# Nanobody swaps against an anti-anti-sigma factor

The target was the anti-anti-sigma factor of Aestuariispira insulae: MRDEGWVKLIKFEGSRMYYDADDENGAKAVKLYGELTFNDHGSFNDLIEELSTGGTSNISCDLSGLEFIDSSGLGLLLLLTDRAKKNGWTLTFLKPQGQVAKMLKYTEISKQLALEE

The starting nanobody, numbered sequentially along the chain: QVQLQESGGGSVQPGGSLTLSCAASGYIGGIIATGWFRQAPGKENEGVAAIIVASGKPTYADSVKGRFTISRDNAKDTVYLRMNSLKPEDTAIYYCASLRKRAGTGRIRTYWGQGTQVTVSS

Predicted starting complex, target first:
Amino acid sequence: MRDEGWVKLIKFEGSRMYYDADDENGAKAVKLYGELTFNDHGSFNDLIEELSTGGTSNISCDLSGLEFIDSSGLGLLLLLTDRAKKNGWTLTFLKPQGQVAKMLKYTEISKQLALEE
Amino acid sequence: QVQLQESGGGSVQPGGSLTLSCAASGYIGGIIATGWFRQAPGKENEGVAAIIVASGKPTYADSVKGRFTISRDNAKDTVYLRMNSLKPEDTAIYYCASLRKRAGTGRIRTYWGQGTQVTVSS
């Protein structure tokens, strides 16, 4: 069961990324919360490692809980995209909101991501 | 890990009231919030209300403010949702959910109950 998540009920502390990852019907459902910047590369690498040890090749990454992204954060999304290409994963990014949606639309990086809606 | 059991669902007429309960058992360390989500037929799951464990602060979706009250009995690890002035639009399966945060990392996890049906109809 997927949802809007905690975004409308809980304010996540700024300046860091939080992530949840769950198995759904043979796919991995990832959701990001908070902010994604250079300081989050460690947590983002932990996420990549978690996905690499899973048995699924179909991954969705829901961005609707992410409130802020900078250029380093965009680079981390591209790193995940590159890892998915190398591992043969189907990766889709979903539901960017607010500043994140504007950042993705404003830059040409959205053309390099498999972004839906 | 944590196990969540909802109770209190049922059928009521418009304007009626129900109180949902969510009892937590198992390992509850690291739980930072517990709340309620609902899913109506053909719709995505939406957040209804939550309570922050550390502060006891309640939050509500705009659609239920003034009608629903969330509270927590710390001694029993139970969270309640008192629903007043129920409308047909409130008809849904209601799910209790708890949010765990792992110390020192960004890893969070949501644990879900099995759901309880609330039906509001003439």
């Amino acid at each position: 069961m997927r949802d809007e998540g905690w975004v409308k009920l809980i304010k996540f502390e700024g300046s860091r990324m939080y992530y949840d990852a769950d198995d759904e019907n043979g796919a991995k459902a990832v959701k990001l919360y908070g902010e994604l910047t250079f300081n989050d590369h460690g947590s983002f690498n932990d996420l990549i490692e978690e996905l690499s040890t899973g048995g699924t090749s179909n991954i969705s990454c829901d961005l609707s809980g992410l409130e802020f992204i900078d250029s380093s954060g965009l680079g981390l999304l591209l790193l995940l995209t590159d890892r998915a290409k190398k591992n043969g994963w189907t990766l889709t990014f979903l539901k960017p909101q607010g500043q994140v949606a504007k950042m993705l639309k404003y830059t040409e990086i959205s053309k390099q991501l498999a972004l839906e809606e | 890990q944590v196990q969540l059991q909802e109770s209190g669902g049922g059928s009521v007429q418009p304007g009626g009231s129900l109180t949902l309960s969510c009892a937590a058992s198992g390992y509850i360390g690291g739980i930072i919030a517990t709340g309620w989500f609902r899913q109506a037929p053909g719709k995505e799951n939406e957040g209804v209300a939550a309570i922050i464990v550390a502060s006891g602060k309640p939050t509500y979706a705009d659609s239920v403010k003034g009608r629903f009250t969330i509270s927590r009995d710390n001694a029993k690890d139970t969270v309640y949702l008192r629903m007043n002035s129920l409308k047909p639009e409130d008809t849904a399966i209601y799910y209790c959910a708890s949010l765990r945060k792992r110390a020192g990392t960004g890893r969070i996890r949501t644990y879900w109950g099995q759901g309880t049906q609330v039906t509001v109809s003439s």

All structures and binding changes here are a model's predictions, not experimental observations.

## CDR3 and the target's aromatic residues

Trial 1 put tyrosine in place of the binder's Ser98, isoleucine in place of Gly106, glutamine in place of Ile108 and valine in place of Thr110. The calculation heavily disfavored it and found no reliable pose. Ile108 had nestled among the target's Phe12, Tyr18, Tyr19 and Tyr33, and Thr110 had hydrogen-bonded to target Trp6. Glutamine probably suited that aromatic cluster poorly, and valine lacks threonine's hydroxyl, but neither swap was isolated.

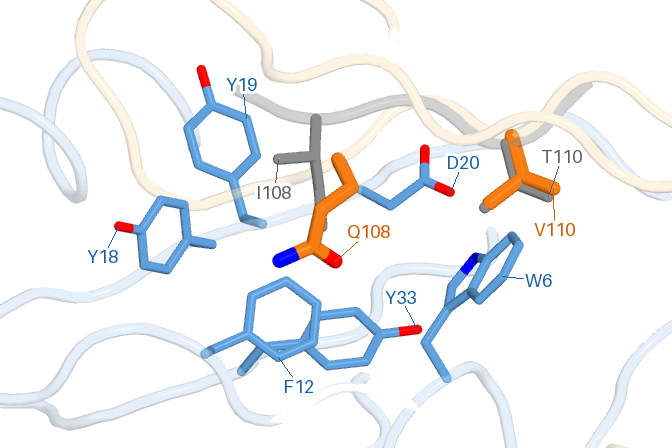
Glutamine in place of Ile108 and valine in place of Thr110, overlaid on the earlier pose near target Trp6, Phe12, Tyr18, Tyr19 and Tyr33, with old side chains gray, new ones orange and target residues blue. Each close-up shows one of several predicted models, with close polar atoms joined by dashes; the discussion ignores those that don't recur across predictions.

Trial 2, threonine in place of the binder's Ala97, was expected to be a much weaker binder, with no dependable pose. Alanine had rested against target Trp6, which may leave no room for a larger, branched side chain.

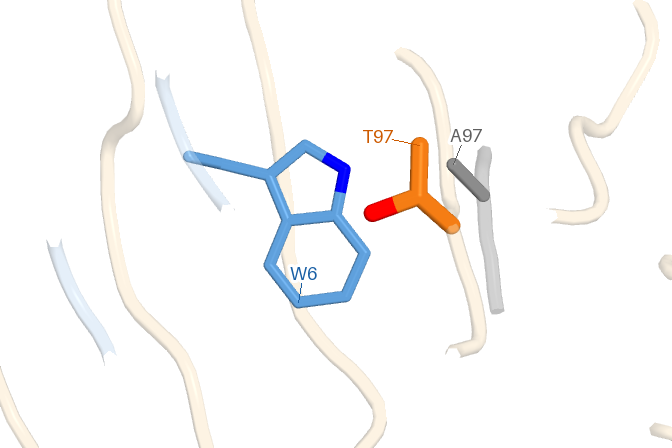
Threonine in place of Ala97, beside target Trp6.

In trial 3, leucine in place of the binder's Ile52, valine in place of Lys101 and serine in place of Thr105 left predicted binding about level. Positions 52 and 101 still touched target Ile10 and Tyr18, respectively. Removing the lysine took a positive charge away from target Arg16, and serine's backbone bonded to target Ser43, but with no net benefit. The starting design remained the running best.

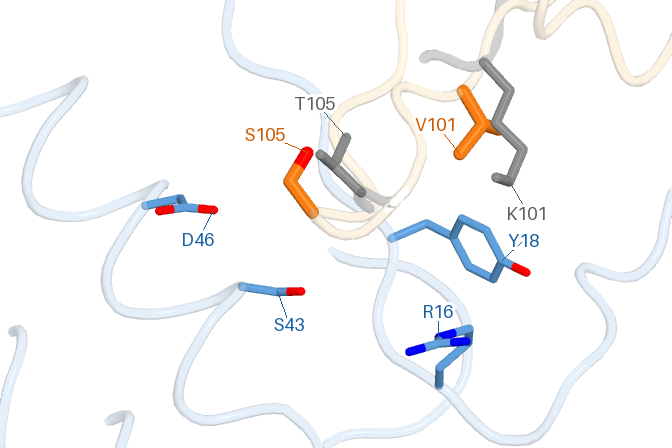
Serine in place of Thr105 and valine in place of Lys101, near target Arg16, Tyr18 and Ser43.

## CDR2 and the strand around target Tyr19

Trial 4 combined serine in place of the binder's Gly29, glutamine in place of Ile52, glutamate in place of Lys57 and threonine in place of Gly106. The calculation favored it, making it the running best. In CDR3, glycine had offered only backbone pairing with target Tyr19. Threonine kept this, leaned on target Tyr18, and hydrogen-bonded to target Ser43 and the Met17 backbone. In CDR2, glutamine stayed against target Ile10 and added a bond to the Lys11 backbone. Positions 29 and 57 made no lasting contact. The new hydrogen bonds plausibly helped, though the credit could not be divided.

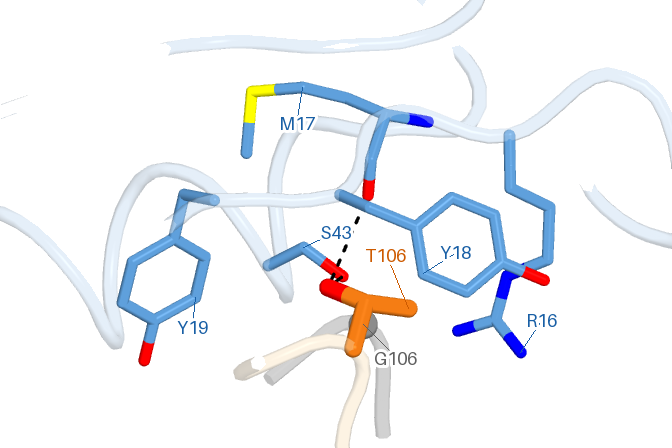
Threonine in place of Gly106, with target Met17, Tyr18, Tyr19 and Ser43.

Arginine in place of the binder's Leu99, in trial 5, was strongly disfavored by the calculation. Like leucine, it lay against target Trp6 and Phe12, but the binder's Gln52 lost its hold on target Ile10 and Lys11. Burying a charge among aromatic rings may have been costly, and new framework contacts with target Arg2 did not compensate.

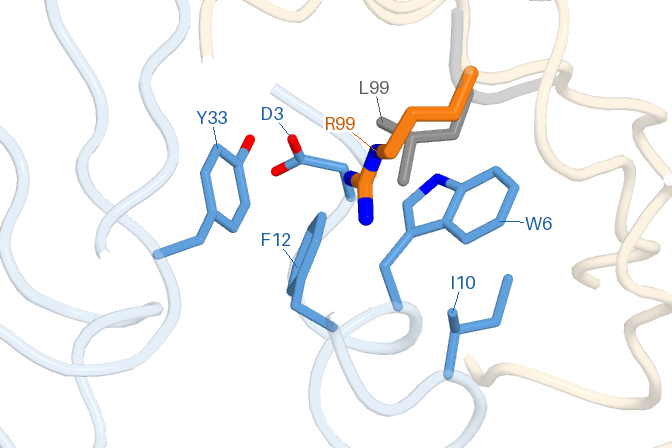
Arginine in place of Leu99, near target Trp6, Ile10 and Phe12.

Trial 6 used leucine in place of the binder's Ile108. Expected to be a stronger binder, it became the running best. Leucine touched the same aromatic cluster and kept the backbone pairing with target Tyr19. The binder's Thr106 gained packing against target Met17, while its Arg109 lost a salt bridge to target Asp20. The contacts did not clearly explain the gain; leucine's branching may simply have fitted better.

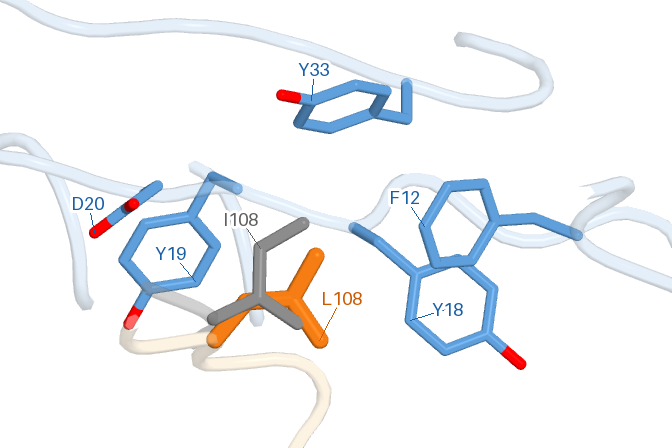
Leucine in place of Ile108, among target Phe12, Tyr18, Tyr19 and Tyr33.

With arginine in place of the binder's Gln52, glycine in place of Thr106 and isoleucine in place of Arg109, trial 7 was expected to bind more weakly. Arginine preserved glutamine's contacts, and position 109 had only grazed the target. Glycine, however, gave up everything except the backbone pairing with target Tyr19, making it the likeliest cause.

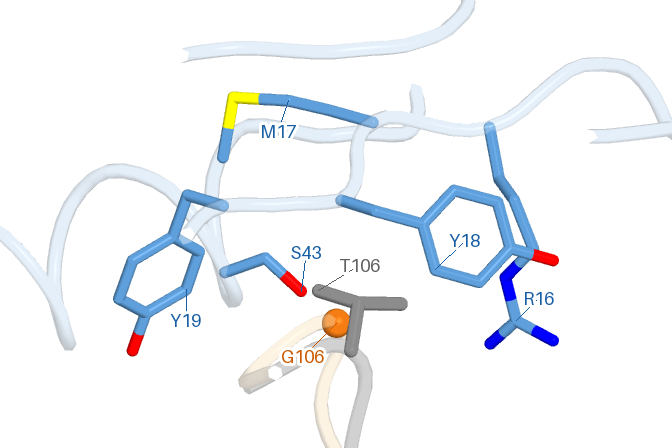
Glycine in place of Thr106, beside target Met17, Tyr18, Tyr19 and Ser43.

## The middle of CDR3 and its surroundings

Trial 8 brought glutamate in place of the binder's Gly35, tyrosine in place of Ala50, tyrosine in place of Arg107 and methionine in place of Leu108. It was heavily disfavored by the calculation, which settled on no convincing pose. Arg107 had formed salt bridges with target Asp20 and Glu50, which tyrosine cannot do. Enlarging the small residues facing target Trp6 and Leu9 may also have crowded the interface.

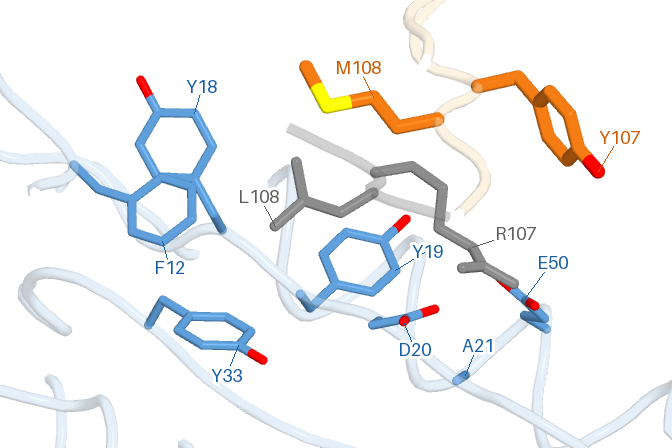
Methionine in place of Leu108 and tyrosine in place of Arg107, overlaid on the earlier pose near target Phe12, Tyr19, Asp20 and Glu50.

Glutamate in place of the binder's Leu108 made trial 9 a far weaker binder in the prediction, without a trustworthy pose. Leucine had filled the target's aromatic cluster. A carboxylate there would probably be poorly solvated, and possibly repelled by target Asp20.

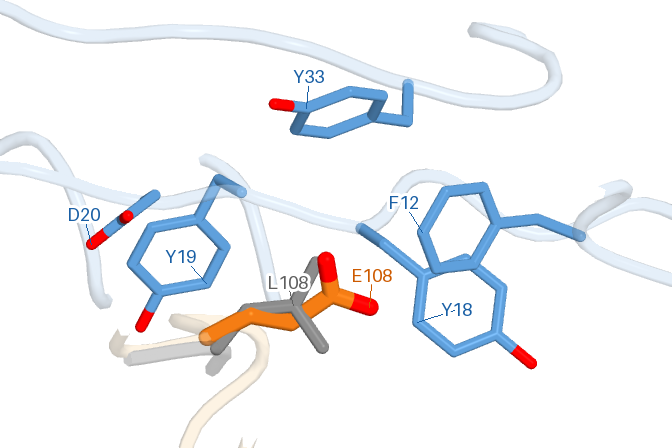
Glutamate in place of Leu108, overlaid on the earlier pose among target Phe12, Tyr18, Tyr19, Asp20 and Tyr33.

For trial 10, proline in place of the binder's Ala103, predicted binding was essentially unchanged. Neither residue held a contact with the target, and the loop apparently tolerated the stiffer backbone. The swap was not kept.

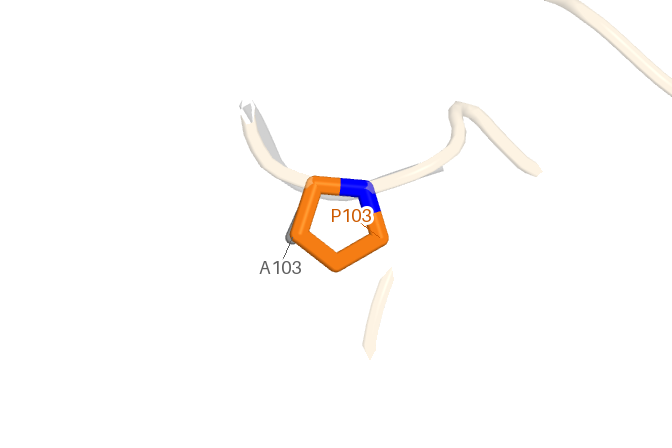
Proline in place of Ala103, with no target residue near enough to draw.

Trial 11 had leucine in place of the binder's Ile32, arginine in place of Ser98, isoleucine in place of Thr106 and phenylalanine in place of Leu108. The calculation strongly disfavored it and gave no reliable pose. Isoleucine lacks the hydroxyl that threonine could offer target Met17 and Ser43, while phenylalanine may have overfilled leucine's site. Arginine also added bulk and charge near target Trp6, so the cause remained open.

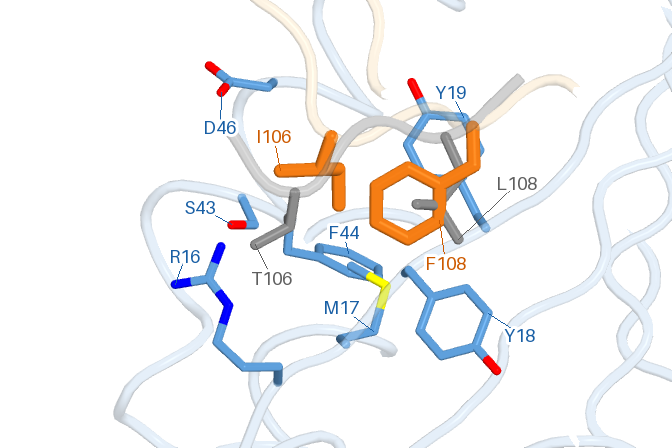
Isoleucine in place of Thr106 and phenylalanine in place of Leu108, near target Met17, Tyr18, Tyr19 and Ser43.

## The Leu9 to Lys11 loop and the CDR3 contacts

Trial 12 placed isoleucine in place of the binder's Thr59, proline in place of Lys101 and tyrosine in place of Arg109. It was expected to be a stronger binder and took over as the running best. Threonine had touched target Leu9 and bonded to its backbone. Isoleucine traded that bond for broader packing across target Leu9, Ile10 and Lys11, and the binder's Ile32 now reached Ile10 too. Neither Pro101 nor Tyr109 made a steady contact, so the wider nonpolar patch was a plausible, though not isolated, explanation.

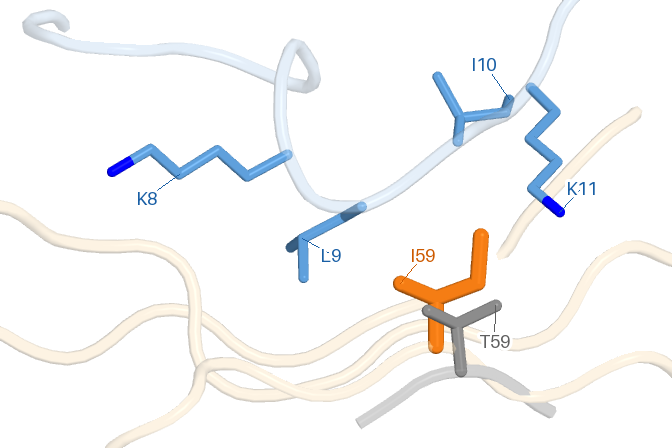
Isoleucine in place of Thr59, against target Leu9, Ile10 and Lys11.

Trial 13 restored lysine in place of the binder's Glu57, threonine in place of Ile59 and glycine in place of Thr106, and the calculation disfavored the combination. In the running best, Glu57 formed a salt bridge with target Lys11. That disappeared, along with the broader packing at position 59 and the side-chain contacts at 106. Any of these losses could have contributed.

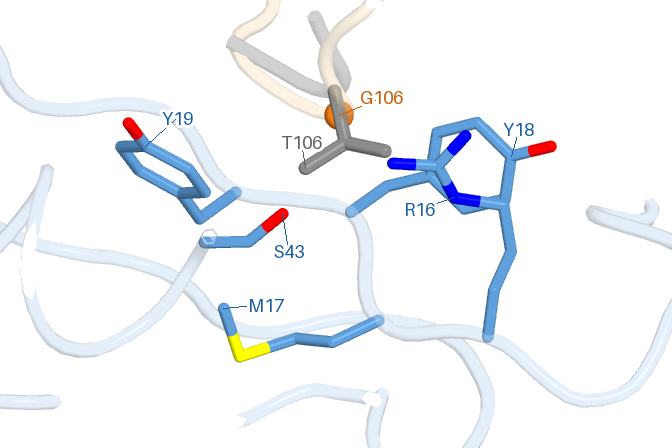
Glycine in place of Thr106, near target Arg16, Met17, Tyr18, Tyr19 and Ser43.

In trial 14, glutamate in place of the binder's Ser98, aspartate in place of Thr106, isoleucine in place of Leu108 and tryptophan in place of Thr110 gave a much weaker expected binder. No credible pose emerged. Isoleucine had been tolerated at 108 before, so suspicion fell more on the new charges and on the bulky ring where threonine had bonded to target Trp6.

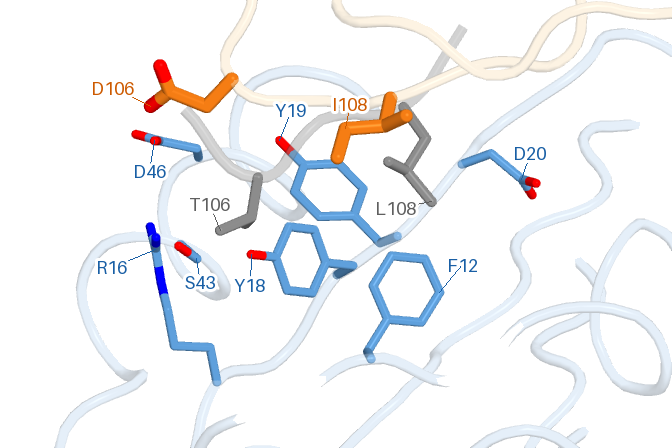
Isoleucine in place of Leu108 and aspartate in place of Thr106, overlaid on the earlier pose near target Phe12, Tyr18, Tyr19 and Ser43.

Trial 15 carried lysine in place of the binder's Ile32, aspartate in place of Glu57, glutamine in place of Leu99 and serine in place of Arg107. The calculation disfavored it by a wide margin and could not place it confidently. Polar groups replaced nonpolar ones that had met target Trp6, Ile10 and Phe12, and serine could not reproduce arginine's salt bridge to target Glu50. Several anchors were probably weakened together.

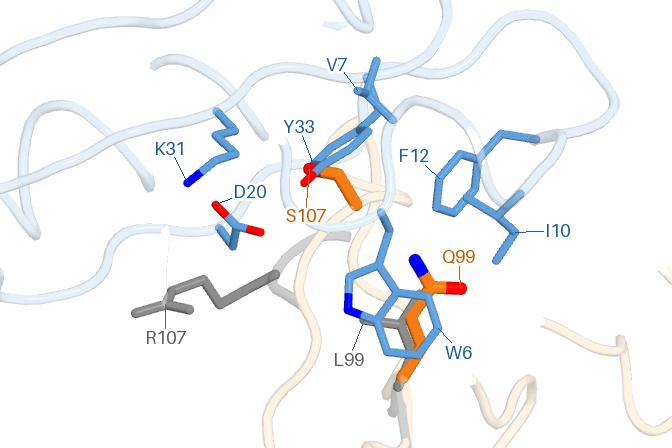
Serine in place of Arg107 and glutamine in place of Leu99, overlaid on the earlier pose near target Trp6, Phe12, Asp20 and Tyr33.

Trial 16, with threonine in place of the binder's Ile28, arginine in place of Gln52, lysine in place of Glu57 and glycine in place of Thr106, was expected to be a far weaker binder. The pose moved. Arginine only brushed the target, the salt bridge to target Lys11 vanished, and glycine's backbone bonded to target Tyr18 instead of Tyr19. Position 28 made no steady contact either way. Loosening CDR2 and CDR3 together may have let the binder slip.

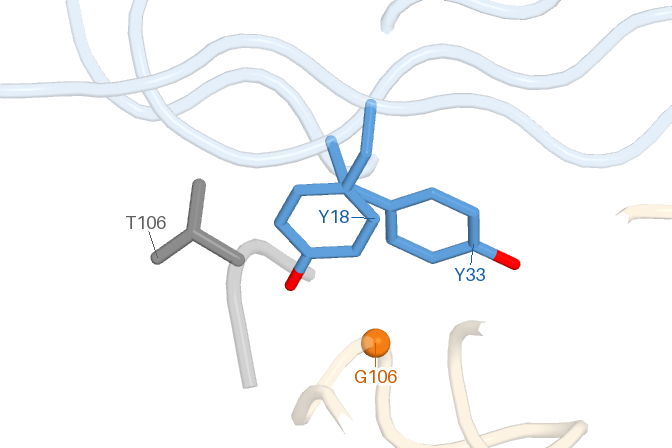
Glycine in place of Thr106, with the old binder overlaid on the new pose near target Tyr18 and Tyr33.

## What this target wants from a binder

The overall best came from trial 12 and was expected to be a much stronger binder than the start, with a confidently modelled interface. It carried Ser29, Gln52, Glu57, Ile59, Pro101, Thr106, Leu108 and Tyr109.

Its sequence: QVQLQESGGGSVQPGGSLTLSCAASGYISGIIATGWFRQAPGKENEGVAAIQVASGEPIYADSVKGRFTISRDNAKDTVYLRMNSLKPEDTAIYYCASLRPRAGTTRLYTYWGQGTQVTVSS

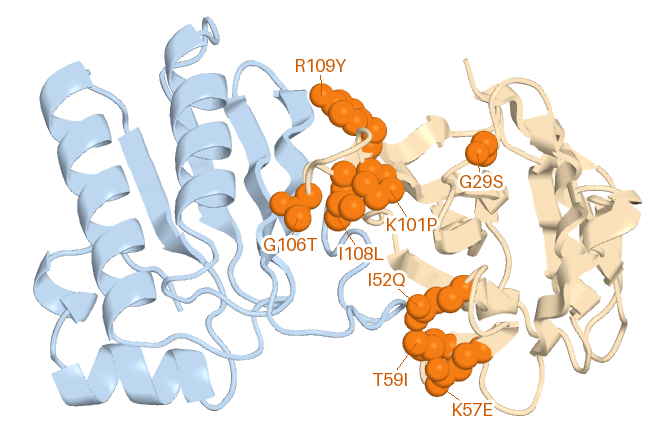
The whole final complex, with the target pale blue, the binder pale orange and side chains that differ from the start as orange spheres.

The predictions favored a CDR3 that paired its backbone with target Tyr19. The clearest preference was at binder position 108, in the aromatic cluster, where leucine beat isoleucine and glutamate was strongly disfavored. Beside it, the favored designs had a small hydroxyl side chain at 106, reaching target Met17 and Ser43, and arginine at 107, facing target Glu50.

Around target Trp6, the calculation preferred a small Ala97 and a nonpolar Leu99, with Thr110 supplying a hydrogen bond. Along target Leu9 to Lys11, it favored nonpolar packing from the binder's Ile32 and Ile59, with a hydrogen bond from Gln52 and a salt bridge from Glu57, although these were never tested singly.

The predictions argued against charges at binder positions 99 and 108, extra bulk at 97 and, less directly, glycine at 106 or the loss of Arg107.